# Mutating a minibinder against riboflavin kinase

An isoleucine sits between two glycines on a loop of riboflavin kinase from *Ignisphaera aggregans*, and both helices of a 65-residue minibinder touch it. Every structure and effect described here comes from computational prediction, with nothing measured.

Target sequence: MVYGVCVVDRCISLRGRVFSGIGEGRIYVSLYKDVIRRVLGIEPYPGTLNIALDNTYIDIAARLFKSKPHFVIEAPAPSLAKGFVWKAYIDGVNCFIVRPSITVYSFDVVEVISDVMLRDCLGLVDGSTVIVKVPLDVNDRC

Starting binder: DLRAASQALYDVQEDVLYELMDARANGGDPERIEELQEEAEAINQVLDVLIPEWRKRMREEFLRQ

Computed backbone of the complex, before any changes:
């Protein structure tokens, strides 16, 4: 029991700008839909919110992505990778950062899934600045 | 159009993966299974080039570096 402790921010913040991919998010979310539902407990919107991180946040993201993920989602087919997942929040909206376990991608992009269409829910367009908050403890809120 | 060309590639990937999973589950021809695995890996190799290149382009447009 912790007595007298003030509430402190236990979240990592990642800032960047929204951009549109070339359709990869819709396809991969659809292929992983059942394992996402089973492990993360959501019916995913078929797409990803893609965020190009500001330069000063790339090292922070790299440390996060090299750490133990909050969840692991299994590959649904032999040629696909396991997914590493972190619980996250954008303006208080629940979401998840997803990343393939194979490290062909640089740490300067964050891909986010949710059970809602985040662009519409948050009024985002390409170029919008967003802050993705990741709790250090999966049970905390940001 | 890069998006249209990418959609065609994703449609092929989806077809290959579903046929592969069906063939493995139902005792399909081993030679066909090997062909499908090779096709799936080849598609992944193309995507492993296209997606990072697109992301680099988008970053350059937004960060003006």
């Amino acid at each position: 029991m912790v007595y007298g402790v003030c509430v402190v921010d236990r979240c990592i913040s990642l800032r960047g700008r929204v951009f549109s991919g070339i359709g990869e998010g819709r396809i991969y979310v659809s292929l992983y839909k059942d394992v996402i539902r089973r492990v993360l407990g959501i019916e995913p919107y078929p797409g990803t919110l893609n965020i190009a991180l500001d330069n000063t946040y790339i090292d922070i993201a790299a440390r996060l992505f090299k750490s133990k993920p909050h969840f692991v989602i299994e590959a649904p087919a032999p040629s696909l990778a396991k997914g590493f997942v972190w619980k996250a929040y954008i303006d208080g909206v629940n979401c998840f950062i997803v990343r393939p376990s194979i490290t062909v991608y640089s740490f300067d992009v964050v891909e986010v899934i949710s059970d809602v269409m985040l662009r519409d829910c948050l009024g985002l367009v390409d170029g919008s600045t967003v802050i993705v908050k990741v709790p250090l403890d999966v049970n905390d809120r940001c | 159009d890069l998006r249209a060309a990418s959609q065609a590639l994703y449609d092929v990937q989806e077809d290959v993966l579903y046929e592969l999973m069906d063939a493995r589950a139902n005792g399909g021809d081993p030679e066909r299974i090997e062909e499908l695995q090779e096709e799936a890996e080849a598609i992944n190799q193309v995507l492993d080039v296209l997606i990072p290149e697109w992301r680099k382009r988008m970053r350059e447009e937004f960060l003006r570096q």

Each variant mutates the reference, meaning the best binder design so far, and is compared with it.

## 1. Trp54 to Phe

Trp54, on the binder's second helix, packs against target Gly21 and Ile22 and hydrogen-bonds to the backbone of target Ser20. The mutation is a predicted gain for binding and carries forward.

Phenylalanine keeps the Ile22 contact without the hydrogen bond, so a smaller ring may fit this loop better. Elsewhere, binder Glu14 gains a salt bridge to target Arg26, which could also contribute.

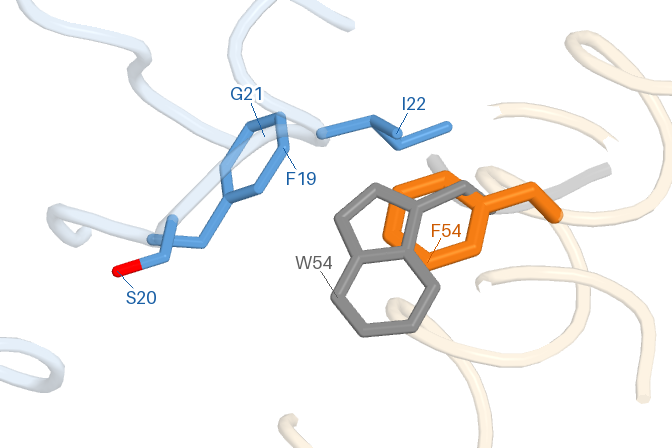
Trp54 to Phe beside target Ser20, Gly21 and Ile22, with the old side chain gray, the new one orange and target residues blue. In every panel, a dashed line is a polar contact in that particular model; only those that persist from model to model count as bonds in the text.

## 2. Phe62 to Gln

Phe62, near the end of the second helix, rests against target Arg17. Glutamine is predicted to disfavor complex formation strongly.

The model cannot place this variant with confidence, leaving no contacts to interpret. Losing a nonpolar surface is a plausible cause.

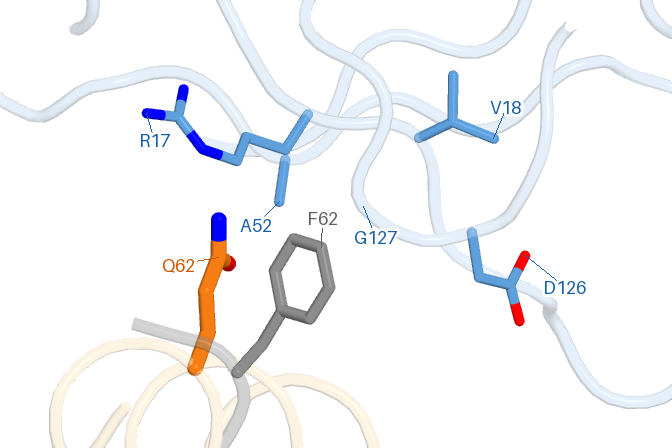
Phe62 to Gln near target Arg17, Val18 and Ala52.

## 3. Tyr10 to His and Tyr18 to Leu

On the first helix, Tyr10 lies against target Ile22, Glu24, Ile27 and Tyr28, while Tyr18 touches target Leu31. Set against the reference, this variant is a weaker predicted binder.

Both new residues keep the same partners, so the contacts do not explain the drop, and neither mutation can be singled out.

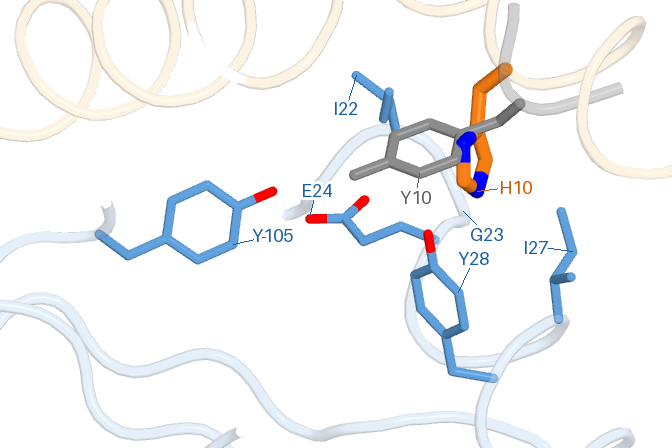
Tyr10 to His among target Ile22, Glu24, Ile27 and Tyr28.

## 4. Tyr18 to His

This time Tyr18, the neighbor of target Leu31, changes alone. In terms of predicted binding, histidine is neither a gain nor a loss, and the reference keeps tyrosine.

The smaller ring still reaches Leu31, suggesting that the contact does not require tyrosine.

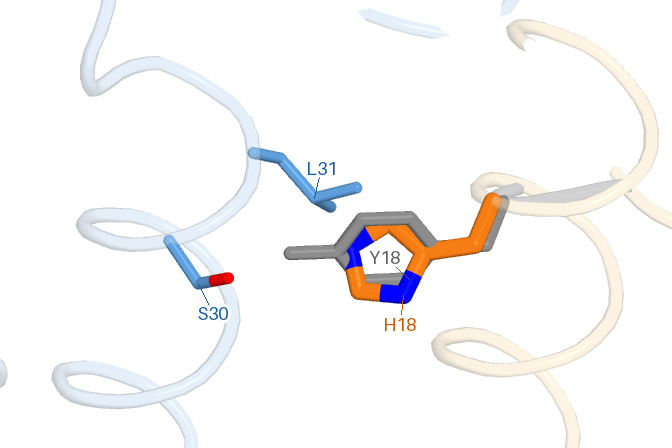
Tyr18 to His beside target Ser30 and Leu31.

## 5. Tyr18 to Gln

Glutamine removes the ring that meets target Leu31 altogether. Predicted binding stays where it was, and so does the reference.

Gln18 only grazes Leu31, so this contact probably contributes little.

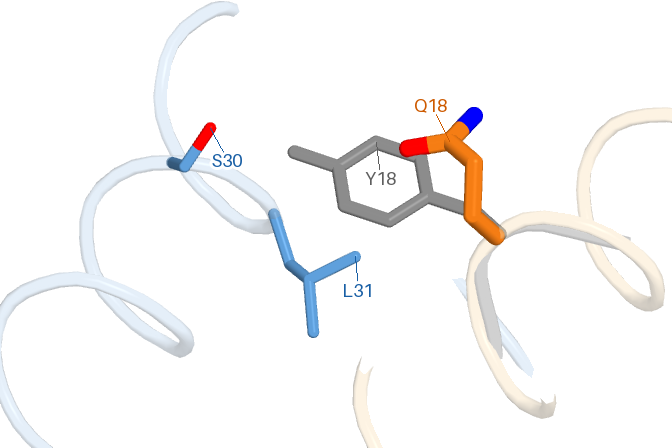
Tyr18 to Gln beside target Ser30 and Leu31.

## 6. Ile51 to Val and Phe62 to Leu

On the second helix, Ile51 packs against target Tyr105 and Phe62 against target Arg17. With both mutations in place, predicted binding rises, and the pair enters the reference.

Val51 touches target Ile22 as well as Tyr105, and the backbone of Leu62 hydrogen-bonds to Arg17. Smaller nonpolar residues may let the helix settle more comfortably, but the credit cannot be divided.

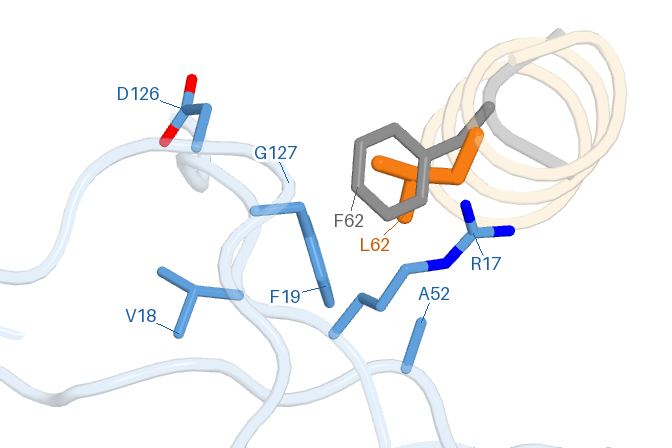
Phe62 to Leu near target Arg17, Val18 and Phe19.

## 7. Glu14 to Trp

Glu14, midway along the first helix, forms a salt bridge with target Arg26 and touches target Ile27. Tryptophan is a large predicted loss for binding.

It packs against Ile27 and target Leu31 but cannot pair with Arg26, and binder Tyr18 loses its Leu31 contact. Added nonpolar bulk seems a poor exchange for the charge, even though binder Gln13 gains a hydrogen bond to target Tyr28.

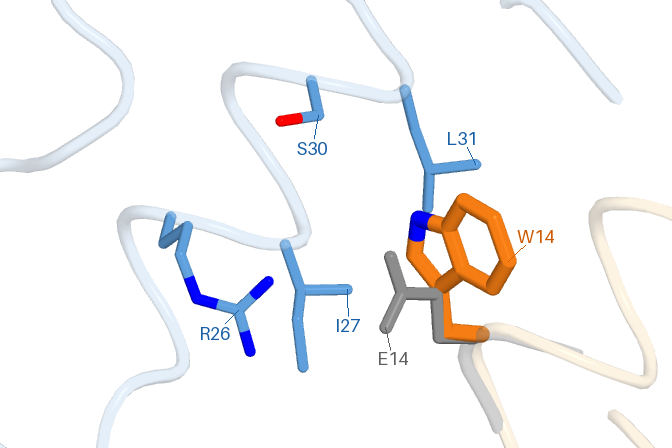
Glu14 to Trp near target Arg26, Ile27 and Leu31.

## 8. Val51 to Tyr

Val51 sits against target Ile22 and Tyr105. Tyrosine here is expected to work heavily against complex formation.

No reliable binding arrangement emerges. A broad, rigid ring may be too much for the space between those target residues.

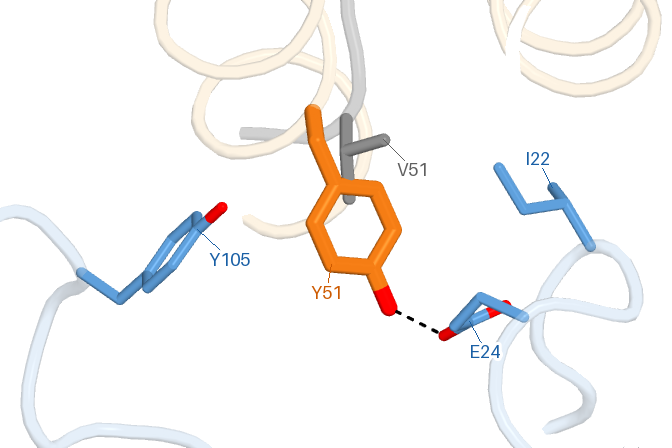
Val51 to Tyr near target Ile22, Glu24 and Tyr105.

## 9. Ser6 to Leu

Ser6, early in the first helix, touches target Ile22. The leucine variant is a stronger predicted binder and becomes the reference.

Leucine meets the same isoleucine, probably burying more of its greasy surface than serine can. Meanwhile, binder Gln13 gains packing and a hydrogen bond with target Tyr28, and binder Arg55 loses its salt bridge to target Glu24.

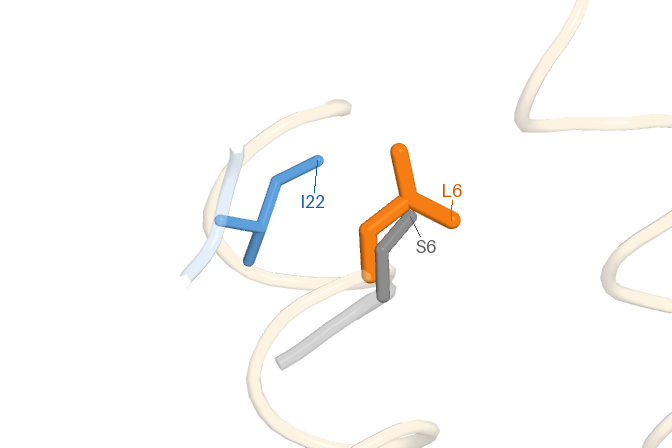
Ser6 to Leu against target Ile22.

## 10. Glu14 to Asp

Glu14 still pairs with target Arg26 and touches target Ile27. Shortening it to aspartate is a step backward in predicted binding.

Asp14 keeps the charge and the Ile27 contact, yet the salt bridge disappears. As with tryptophan, losing Arg26 accompanies the drop, which suggests that the acid needs glutamate's reach.

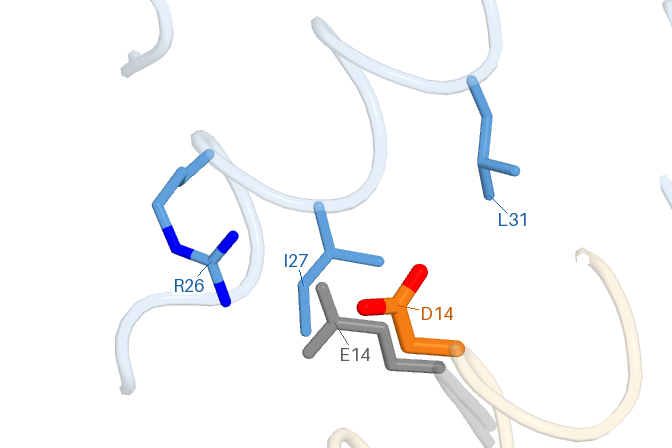
Glu14 to Asp near target Arg26 and Ile27.

## 11. Leu62 to Lys

Leu62 packs against target Arg17 and hydrogen-bonds to it through the binder's backbone. With lysine, predicted binding gets much worse.

Lys62 still touches Arg17 and bonds to the backbone of target Val18, but the original hydrogen bond goes, and binder Phe54 leaves target Gly21. A positive charge beside arginine is probably unfavorable. Together with the glutamine result, this points to a nonpolar preference.

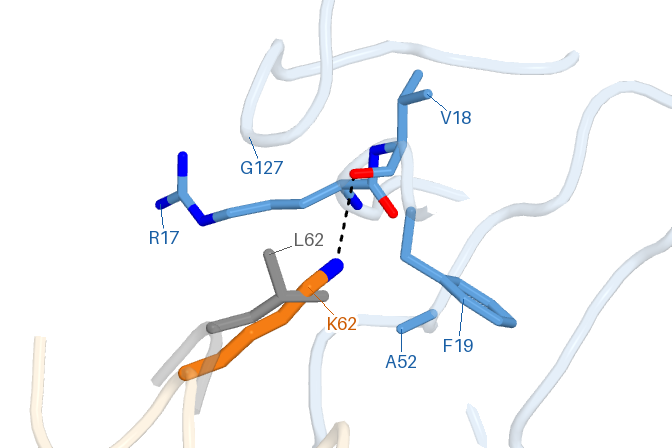
Leu62 to Lys near target Arg17, Val18 and Phe19.

## 12. Tyr18 to Glu and Met58 to Leu

Tyr18 touches target Leu31, and Met58, on the second helix, lies against target Phe19. With these two mutations, predicted binding falls.

Glu18 hardly reaches Leu31, Leu58 retains Phe19, and binder Phe54 loses target Gly21. The earlier tolerance at position 18 casts suspicion on Leu58, but the new negative charge could also be responsible.

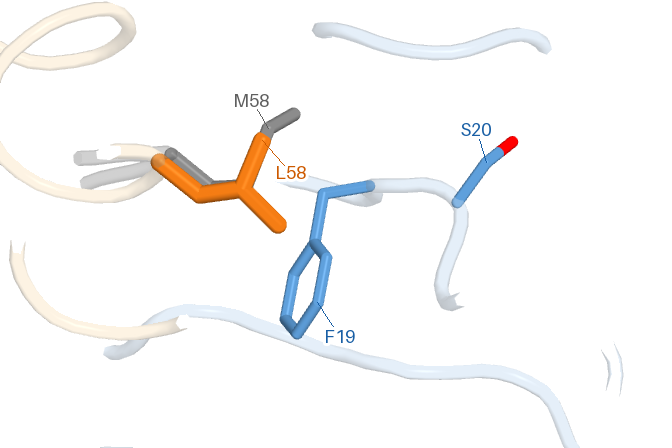
Met58 to Leu beside target Phe19 and Ser20.

## 13. Asn44 to His

Asn44, on the second helix, hydrogen-bonds to the backbone of target Ser79. Histidine is predicted to be binding-neutral and is not retained.

His44 makes no lasting contact with the target, so the hydrogen bond appears dispensable, perhaps because water can replace it.

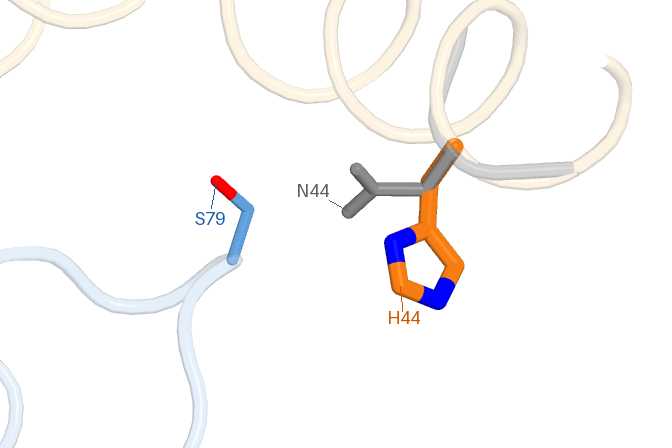
Asn44 to His near target Ser79.

## 14. Leu6 to Ile

Leu6 packs against target Ile22. Its isomer is predicted to disfavor complex formation.

Ile6 still touches Ile22, but binder Gln13 stops packing against target Tyr28, and binder Phe54 against target Gly21. Isoleucine branches closer to the backbone and may shift the fit. Shape seems to matter alongside hydrophobicity.

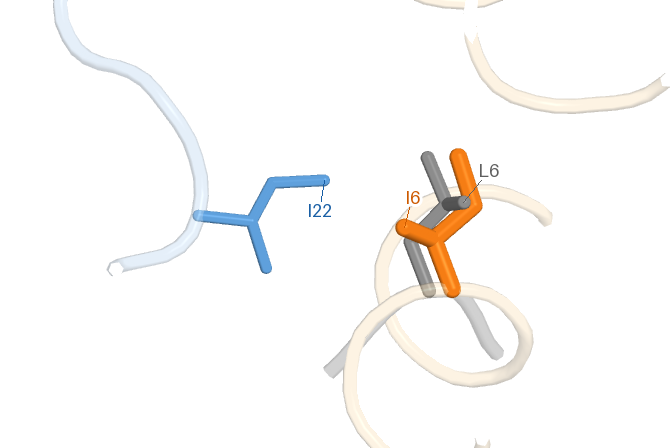
Leu6 to Ile against target Ile22.

## 15. Arg59 to Leu

Arg59, late in the second helix, forms a salt bridge with target Asp108. It also hydrogen-bonds to target Asn55 and the backbones of Leu53 and Asp108, and packs against Ala52. The leucine variant is a far weaker predicted binder.

Of those partners, only Ala52 remains, and binder Met58 loses target Phe19. Leucine has neither a charge nor side-chain hydrogen-bond donors, which probably explains the cost.

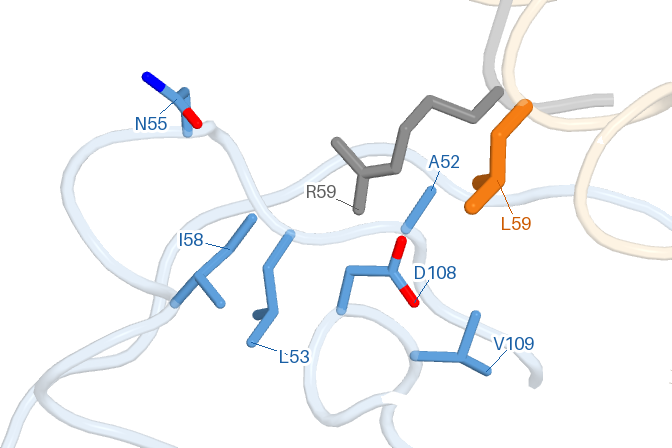
Arg59 to Leu among target Ala52, Leu53, Asn55 and Asp108.

## 16. Gln7 to Glu and Tyr18 to His

On the first helix, Gln7 touches target Ile22 and Tyr18 touches target Leu31. Predicted binding neither improves nor declines with this pair, so the reference stands.

Glu7, similar in shape to glutamine, keeps the Ile22 contact. His18 just brushes Leu31, in keeping with a minor role for that position.

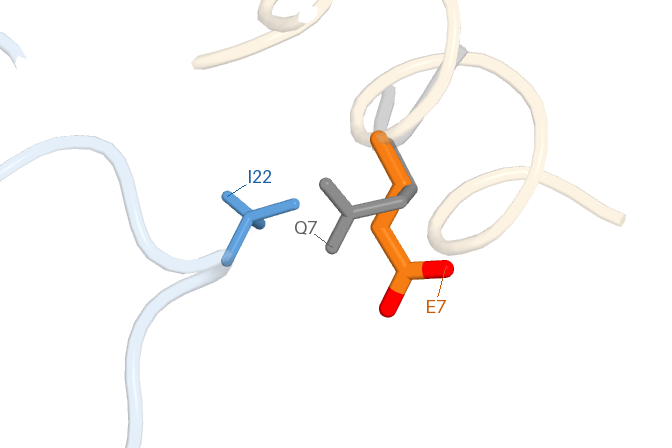
Gln7 to Glu beside target Ile22.

## 17. Leu63 to Phe

Leu63, near the binder's C-terminus, makes only glancing contact with target Arg17. With phenylalanine, predicted binding gets better, and the mutation joins the reference.

The ring packs against target Arg17, Ala52 and Asp54. It probably extends the interface over surface that leucine leaves uncovered.

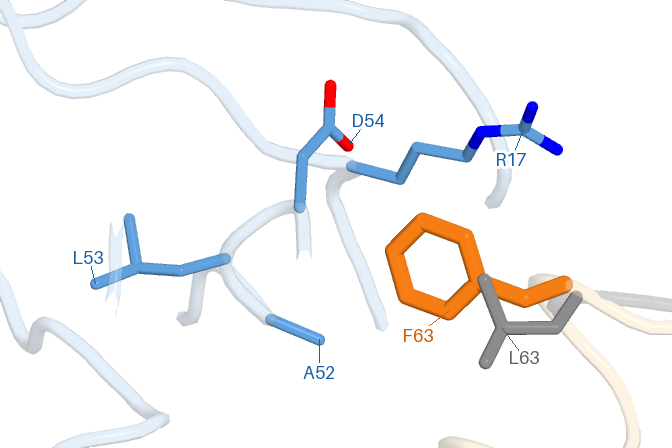
Leu63 to Phe among target Arg17, Ala52 and Asp54.

## 18. Arg59 to Asn

In this reference, Arg59 pairs with target Asp108 and hydrogen-bonds to target Asn55 and the Leu53 backbone. With asparagine in place, predicted binding falls.

Asn59 scarcely reaches target Ala52 and Asp108, and the polar network is gone. Since leucine also loses it, arginine's combination of length and charge is the likely requirement.

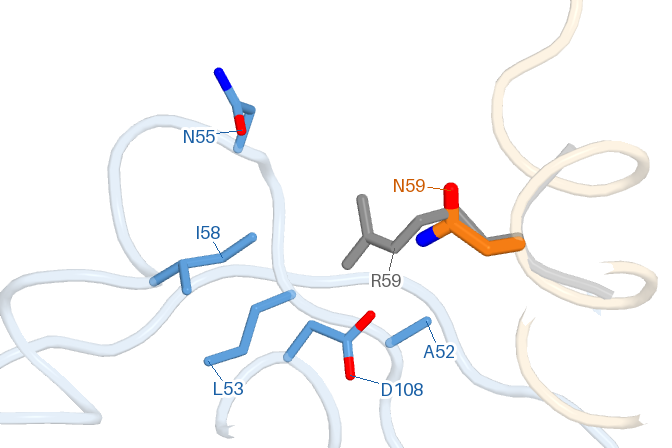
Arg59 to Asn near target Ala52, Leu53, Asn55 and Asp108.

## 19. Val51 to Met

Val51 now packs against only target Tyr105. Methionine is binding-neutral in the prediction, so valine stays.

Met51 keeps that contact, and new packing elsewhere, including binder Tyr10 against target Ile27, brings no net benefit. A flexible chain may adapt to a space that tyrosine's ring cannot.

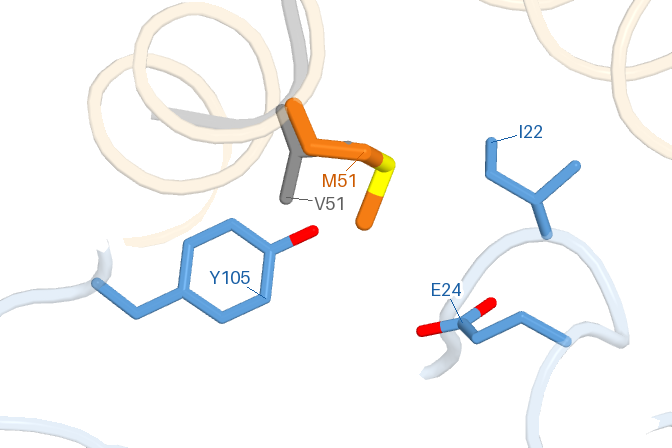
Val51 to Met near target Ile22, Glu24 and Tyr105.

## What this target wants from a binder

The best design is variant 17, which carries Ser6 to Leu, Ile51 to Val, Trp54 to Phe, Phe62 to Leu and Leu63 to Phe. It is predicted to bind far better than the starting design, with a confidently modelled interface.

Final binder: DLRAALQALYDVQEDVLYELMDARANGGDPERIEELQEEAEAINQVLDVLVPEFRKRMREELFRQ

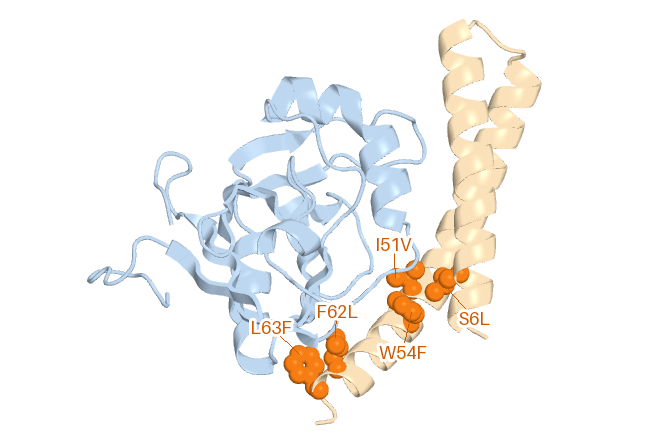
The final complex, with the target pale blue, the binder pale orange and side chains that differ from the start as orange spheres.

The predictions favor two long, charged binder side chains: Glu14 reaching target Arg26, and Arg59 reaching target Asp108 and its neighbors. Shorter or nonpolar replacements fare worse at both.

They also favor well-fitted nonpolar packing: binder Leu6 and Phe54 against target Ile22, valine or methionine at binder position 51 against target Tyr105, and binder Leu62 and Phe63 near target Arg17. Binder Tyr10 and Met58 are worth keeping provisionally, since each changes only within a pair that fares worse.

Binder positions 7, 18 and 44 appear to tolerate some polar substitutions. The predictions argue against isoleucine at binder position 6, tyrosine at 51, and glutamine or lysine at 62.